# Side-chain swaps in a minibinder against a PqqD family protein

A phenylalanine in a loop, just ahead of a strand open to backbone pairing, marks the binding site on this PqqD family protein from an Oscillospiraceae bacterium.

Target sequence: MRRKHMKRNENYILRQVADEYILVPLTSDFDFNGIIALNEVGKEIYDLLPQVASQEELIERLYATFDAPREEITADAEGFLAALREEKILLD

Starting minibinder, 67 residues: MSKRIEELLEEFREEFKKYSDDPEFPEALTEFLLSILEYYEENGIGVEKISFENKPNMLKIEFDPED

In silico complex, binder last:
Amino acid sequence: MRRKHMKRNENYILRQVADEYILVPLTSDFDFNGIIALNEVGKEIYDLLPQVASQEELIERLYATFDAPREEITADAEGFLAALREEKILLD
Amino acid sequence: MSKRIEELLEEFREEFKKYSDDPEFPEALTEFLLSILEYYEENGIGVEKISFENKPNMLKIEFDPED
């Protein structure tokens, strides 16, 4: 059985600007010239990606951290993960 | 720093105020963007404008090329 964690694109590096976090592409492999700023929640999710094997595990970790209904955490995580995939930050 | 880069950074400052209420974040991010734009200029990459897209828990900042 293959173990599989959610995988971040190694061609993005994380930098901190003031109290915010920025992903910077190291190469132009994805035809993207720019940067992506993450809020605090996005940074927490980004840090968890290599530690979880599935979206459900990610949601469980977030539910343990945030005082919010599980349905709201699920919808927020799903929306963010879709955005990360669109930008090629999260690789399946 | 060229006049074109200064114009792009001014547009960024005005647009970013719409996305964040942290008064120091726009200035710090502006300085970081300057270093990137100067790198692009040194490598012959022309930038026509800076575009913004607000997504769940992220702000995409894209440098649109000149024709």

The binder's second strand pairs with the target backbone from Asn33 to Ala37, beside that phenylalanine, target Phe32. Its second helix lies across target Val17, Ile22, Val24 and Ile35. All structures and outcomes here are computed predictions, and real binding may differ.

## Leu59Phe

The predicted binding call for Leu59Phe is a loss. Both residues, in the binder's second strand, make the same backbone hydrogen bond with target Ala37. The ring finds no steady packing of its own, so its bulk may simply disturb the surrounding fit.

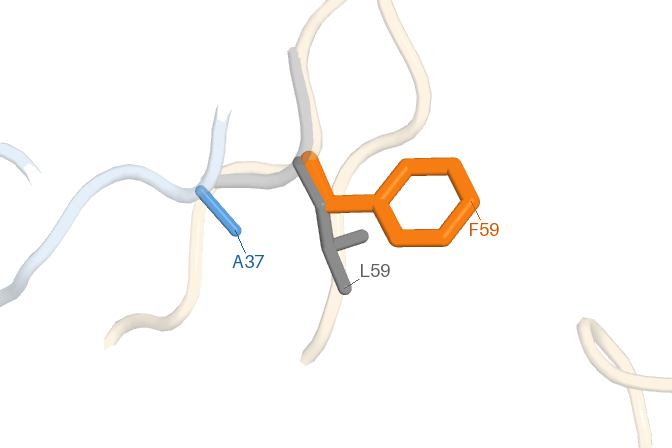
Leu59Phe beside target Ala37, with the old side chain gray, the new one orange and target residues blue. The close-ups each come from a single predicted structure, whose polar contacts are dashed; the text counts only contacts that most of the models share.

## Leu29Ile

Leu29Ile pushes predicted binding essentially nowhere. Either isomer rests against target Ile22 from the second helix, suggesting that this hydrophobic contact tolerates different branching. The starting design remains the incumbent.

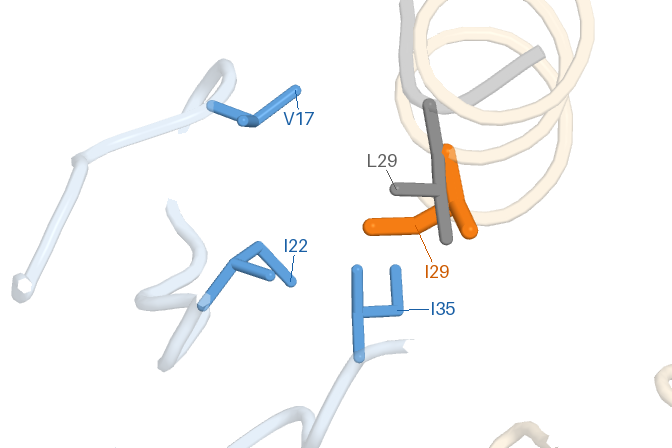
Leu29Ile with target Val17, Ile22 and Ile35.

## Pro65Lys

With Pro65Lys, modelled binding goes up. Proline, late in the second strand, has no lasting target contact, whereas lysine hydrogen bonds to the backbone of target Phe30 and Phe32. A long, flexible donor plausibly suits the carbonyls there. Binder Tyr39 also gains packing against target Phe30, and this variant becomes the incumbent.

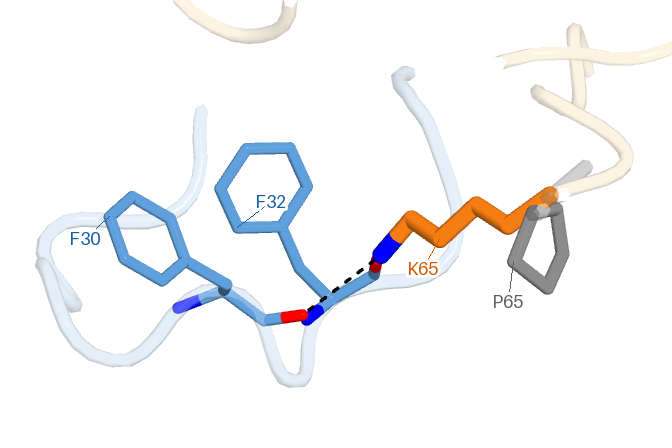
Pro65Lys with target Phe30 and Phe32.

## Phe63Leu

If the binder undergoes Phe63Leu, its complex is expected to form less readily. This strand position keeps its backbone bond to target Asn33, but leucine loses the ring's packing on target Gly34 and adds nothing in return, which probably explains the decline.

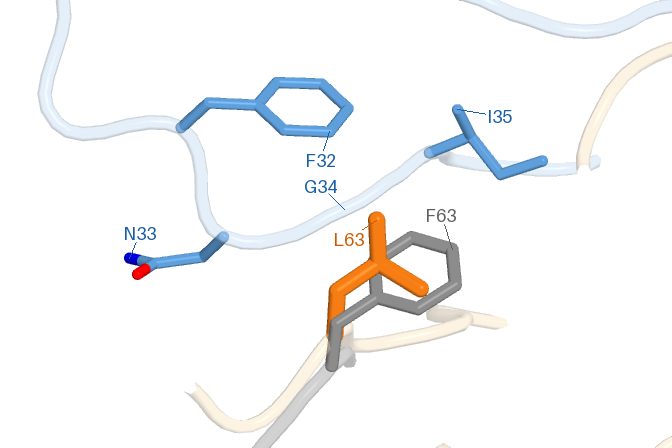
Phe63Leu with target Phe32, Asn33, Gly34 and Ile35.

## Asn43His

For Asn43His, the computed call is a loss. Asparagine in the second helix lies against target Phe30, while histidine holds no steady contact. Giving up that packing is a likely cost, although contacts also shift elsewhere.

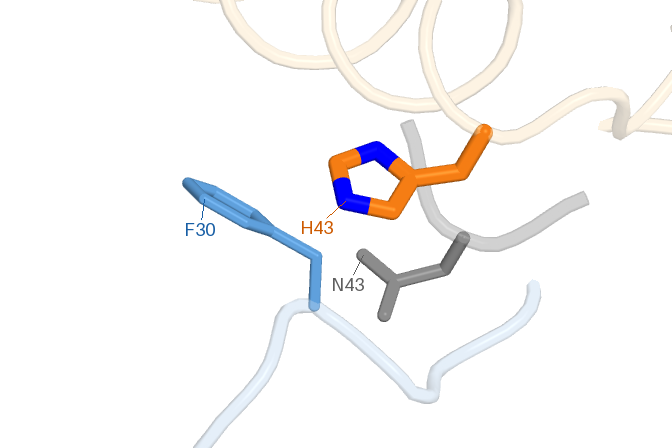
Asn43His with target Phe30.

## Ala28Leu/Leu33Trp/Tyr39Ala/Asn43His

Ala28Leu/Leu33Trp/Tyr39Ala/Asn43His pushes predicted binding sharply downward. All four swaps lie in the second helix. Position 28 moves from target Val17 to Ala18, while positions 33 and 43 still meet target Ile35 and Phe30, respectively. Alanine at 39 hardly reaches target Phe30, where tyrosine packs. Lost aromatic contact and added bulk may both matter, but no single swap can be blamed.

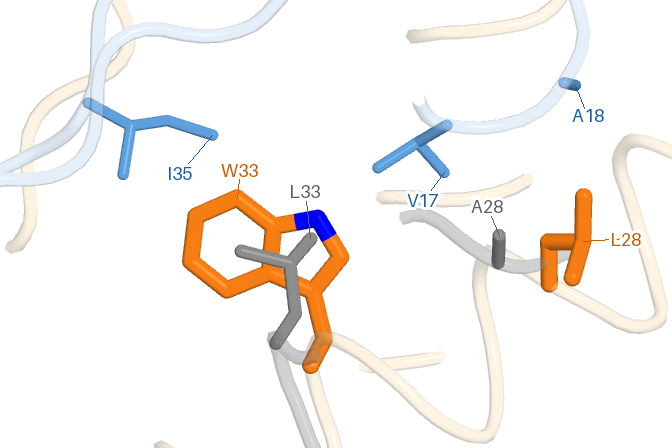
Ala28Leu and Leu33Trp with target Val17, Ala18 and Ile35, the old binder overlaid on the new pose.

## Tyr39Leu

With Tyr39Leu, expected binding goes down. Leucine fails to keep the tyrosine's contact with target Phe30. Hydrophobicity alone appears insufficient at this helix position, where a ring offers longer reach and a broader face.

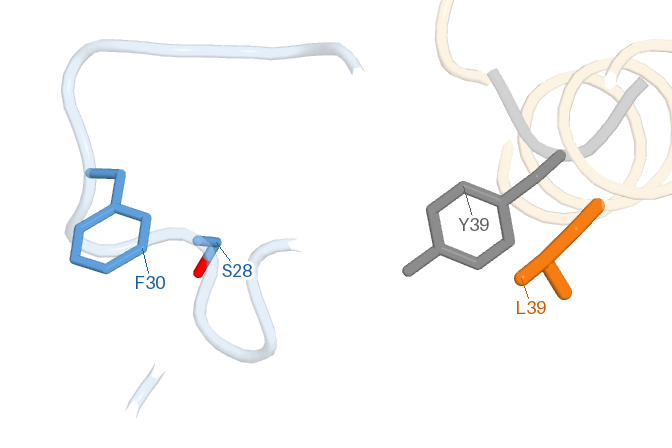
Tyr39Leu with target Ser28 and Phe30.

## Leu29Lys

If the binder takes Leu29Lys, the complex is predicted to form far less readily. Lysine makes a salt bridge with target Glu20 but abandons target Ile22. Nearby, binder Phe32 loses target Val24, and binder Leu33 loses target Ile35. The charge seems to unsettle the helix's hydrophobic face by more than the ion pair repays.

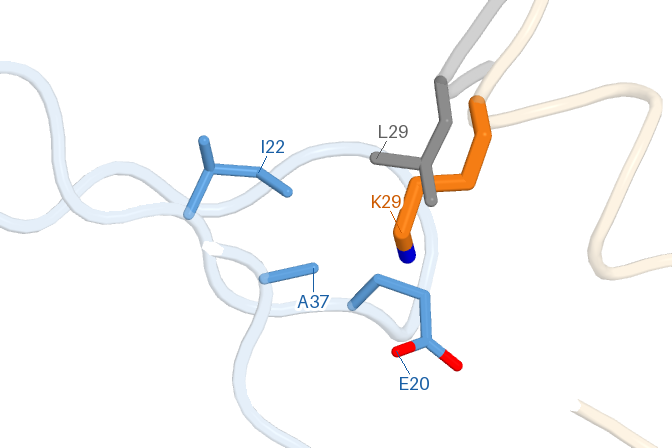
Leu29Lys with target Glu20, Ile22 and Ala37.

## Glu7Lys/Tyr40Gln/Phe52Ile/Phe63Leu

The modelled call for Glu7Lys/Tyr40Gln/Phe52Ile/Phe63Leu is a large gain. At helix position 40, tyrosine's packing on target Phe32 gives way to glutamine's hydrogen bonds with the backbone of target Asp29 and Phe32. Binder Leu63, unfavorable alone, now nestles against target Phe32 and Asn33, so its value appears to depend on its neighbors. Positions 7, in the first helix, and 52, in the first strand, have no steady target contact before or after.

The new hydrogen bonds are an attractive explanation, but their contribution is not isolated. All four swaps pass into the incumbent.

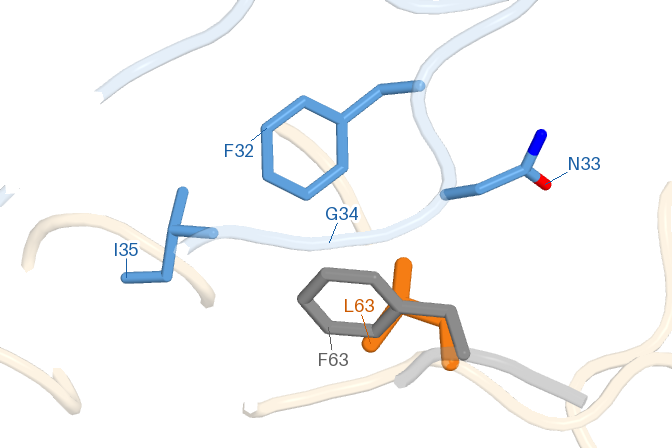
The Phe63Leu swap of this variant, with target Phe32, Asn33, Gly34 and Ile35.

## Asn43His, revisited

With Asn43His on this incumbent, predicted binding stays about level. Histidine again lacks a steady contact, but here the asparagine it replaces only grazes target Phe30. There is presumably less to lose than before. Asparagine is retained.

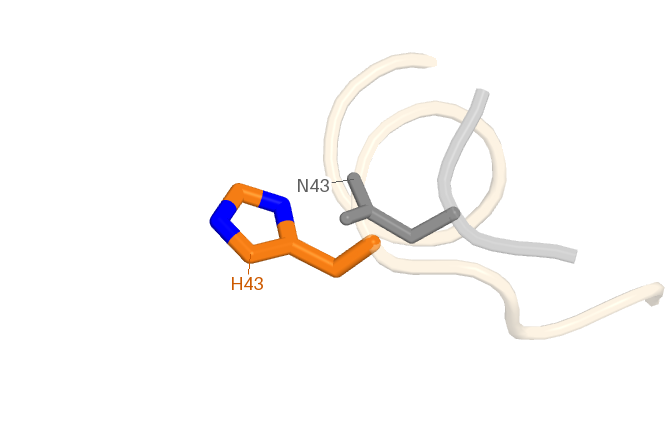
Asn43His, with no target residue near enough to be drawn.

## Asp22Asn

If the binder undergoes Asp22Asn, the complex is expected to form more readily. The loop aspartate sits near target Asp19 and Glu20, which share its negative charge. Neutral asparagine hydrogen bonds to the backbone of target Ala18 and to target Glu20, against which it also packs. The swap likely trades repulsion for attraction at almost constant size, and it joins the incumbent.

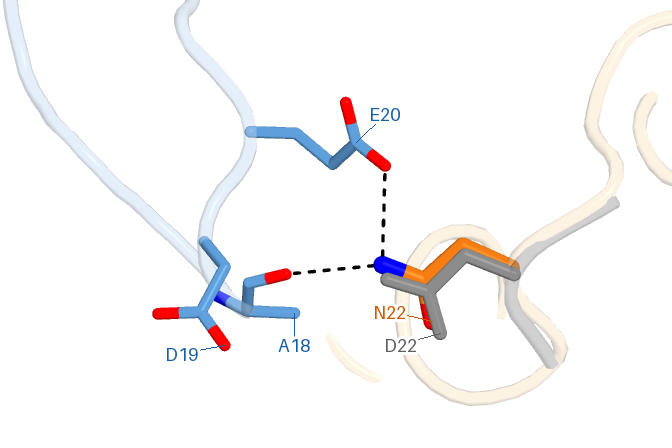
Asp22Asn with target Ala18, Asp19 and Glu20.

## Phe32Val/Asn43Met/Ile61Leu/Leu63Ser

The predicted call for Phe32Val/Asn43Met/Ile61Leu/Leu63Ser is a large loss. In the incumbent, binder Phe32 spans target Arg15, Val24, Phe32 and Ile35. Binder Asn43 meets target Phe30, while binder Ile61 and Leu63 line the paired strand. The variant cannot be placed reliably, so its contacts are unknown. Shrinking positions 32 and 63 may remove important packing, but the four effects cannot be separated.

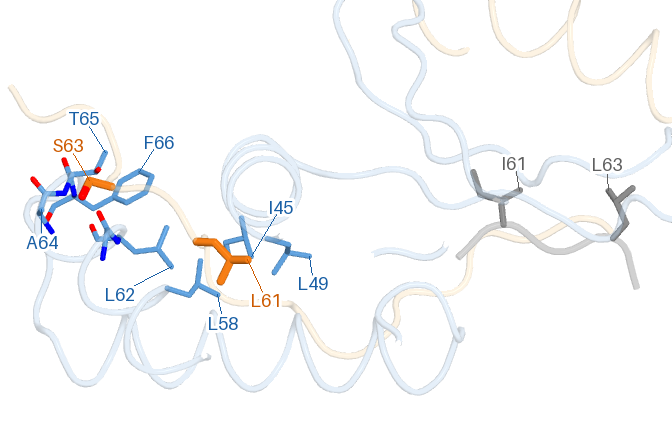
Ile61Leu and Leu63Ser overlaid on the earlier design's pose, with target residues including Ile45, Leu49, Leu62 and Phe66.

## Tyr39Phe

Tyr39Phe basically leaves computed binding where it is. Both rings lie against target Asp29 and Phe30. Together with the leucine result, this suggests that the ring matters and the hydroxyl is dispensable. The incumbent keeps tyrosine.

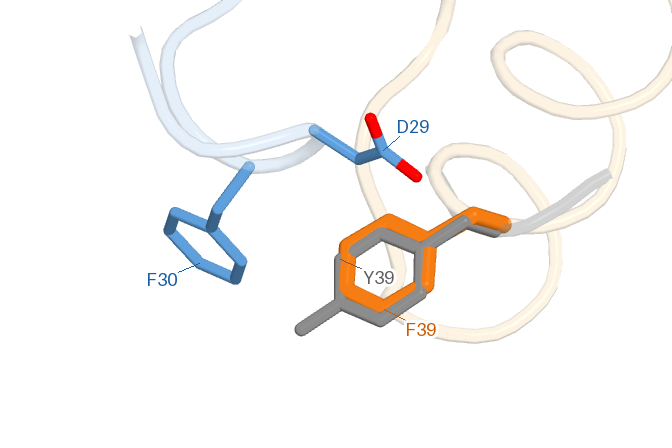
Tyr39Phe with target Asp29 and Phe30.

## Ile36Val/Gln40Phe/Ile45Leu/Ile61Phe

With Ile36Val/Gln40Phe/Ile45Leu/Ile61Phe, modelled binding falls steeply. Phenylalanine at 40 touches target Phe32 but cannot supply glutamine's hydrogen bonds. Position 36 shifts from target Phe32 to Ile35, loop position 45 stays on target Phe30, and the ring at 61 adds contact with target Ala37. Binder Asn22 also loses its bonds to target Ala18 and Glu20. The missing polar contacts may explain this collective decline.

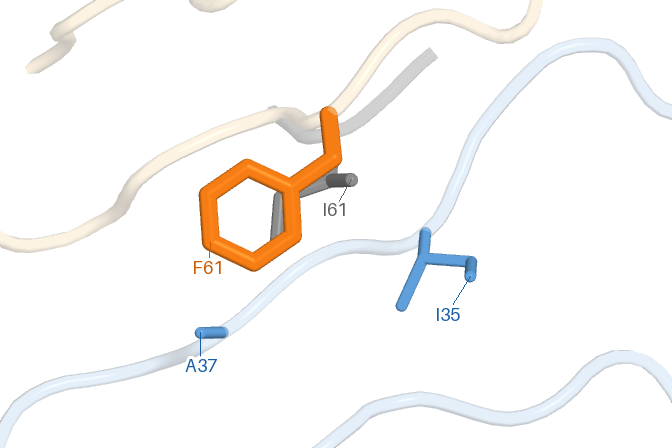
Ile61Phe with target Ile35 and Ala37.

## Leu63Thr

If the binder takes Leu63Thr, the complex is predicted to form less readily. Threonine preserves the backbone bond to target Asn33 but loses leucine's packing on that residue and target Phe32. Binder Phe32 and Leu33 also part from target Phe32, suggesting that a small polar residue supports this cluster poorly.

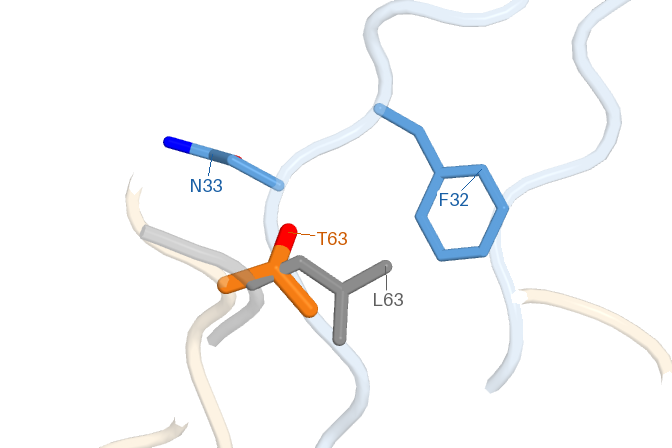
Leu63Thr with target Phe32 and Asn33.

## Pro56Leu

The computed call for Pro56Leu is a large loss. Proline, in the loop between the binder's strands, sits against Gly79 of a target helix. No dependable placement emerges for the variant, so new contacts cannot explain the result. Proline may both shape the turn and fit the shallow surface over glycine.

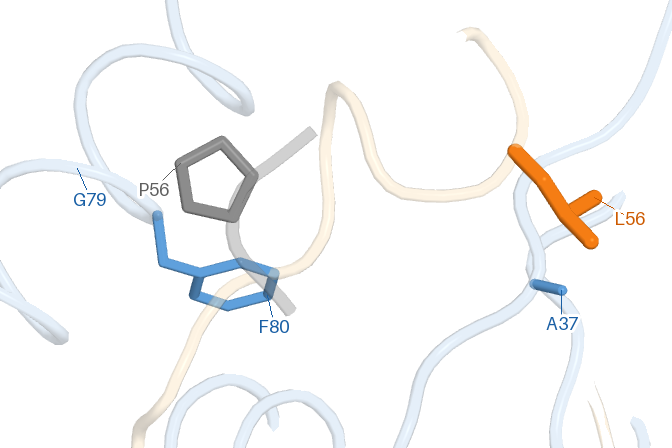
Pro56Leu overlaid on the earlier design's pose, with target Ala37, Gly79 and Phe80.

## Glu7Lys/Asp22Asn/Tyr40Gln/Phe52Ile/Phe63Leu/Pro65Lys

The best design carries these six swaps. Its interface is modelled with confidence, and its predicted binding is far better than that of the starting design.

Final sequence: MSKRIEKLLEEFREEFKKYSDNPEFPEALTEFLLSILEYQEENGIGVEKISIENKPNMLKIELDKED

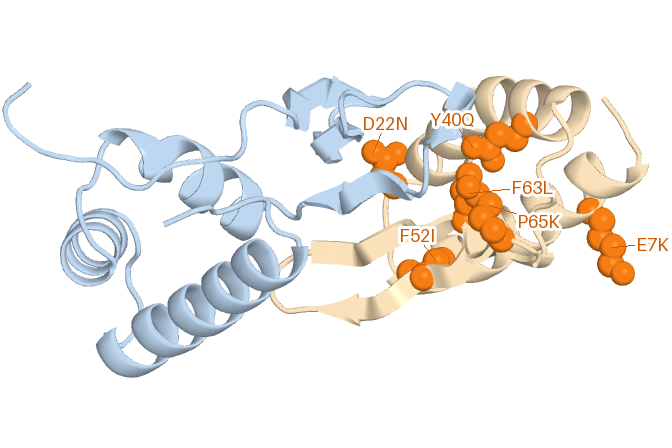
The final complex, with the target pale blue, the binder pale orange and side chains that differ from the start as orange spheres.

## What the target wants from a binder

The predictions favor a strand that pairs with target Asn33, Ile35 and Ala37, preceded by a turn with proline at 56. In the best model, binder Met58 lies against target Ile36, Phe80, Ala83 and Leu84, and binder Lys55 and Lys60 form salt bridges with the target's helical glutamates, although no variant tests those three positions.

Around target Phe30 and Phe32, the favored binder has an aromatic ring at 39 and side chains that hydrogen bond to the target backbone, glutamine at 40 and lysine at 65. Leucine at 63 serves in the company of the swaps that arrive with it. The helix face is best kept hydrophobic, with leucine or isoleucine at 29 and the broadly packed phenylalanine at 32, while position 22 favors a neutral amide beside target Asp19 and Glu20.

The predictions argue against an acid at 22, lysine at 29, loss of the ring at 39, leucine at 56, phenylalanine at 59 and a small polar side chain at 63.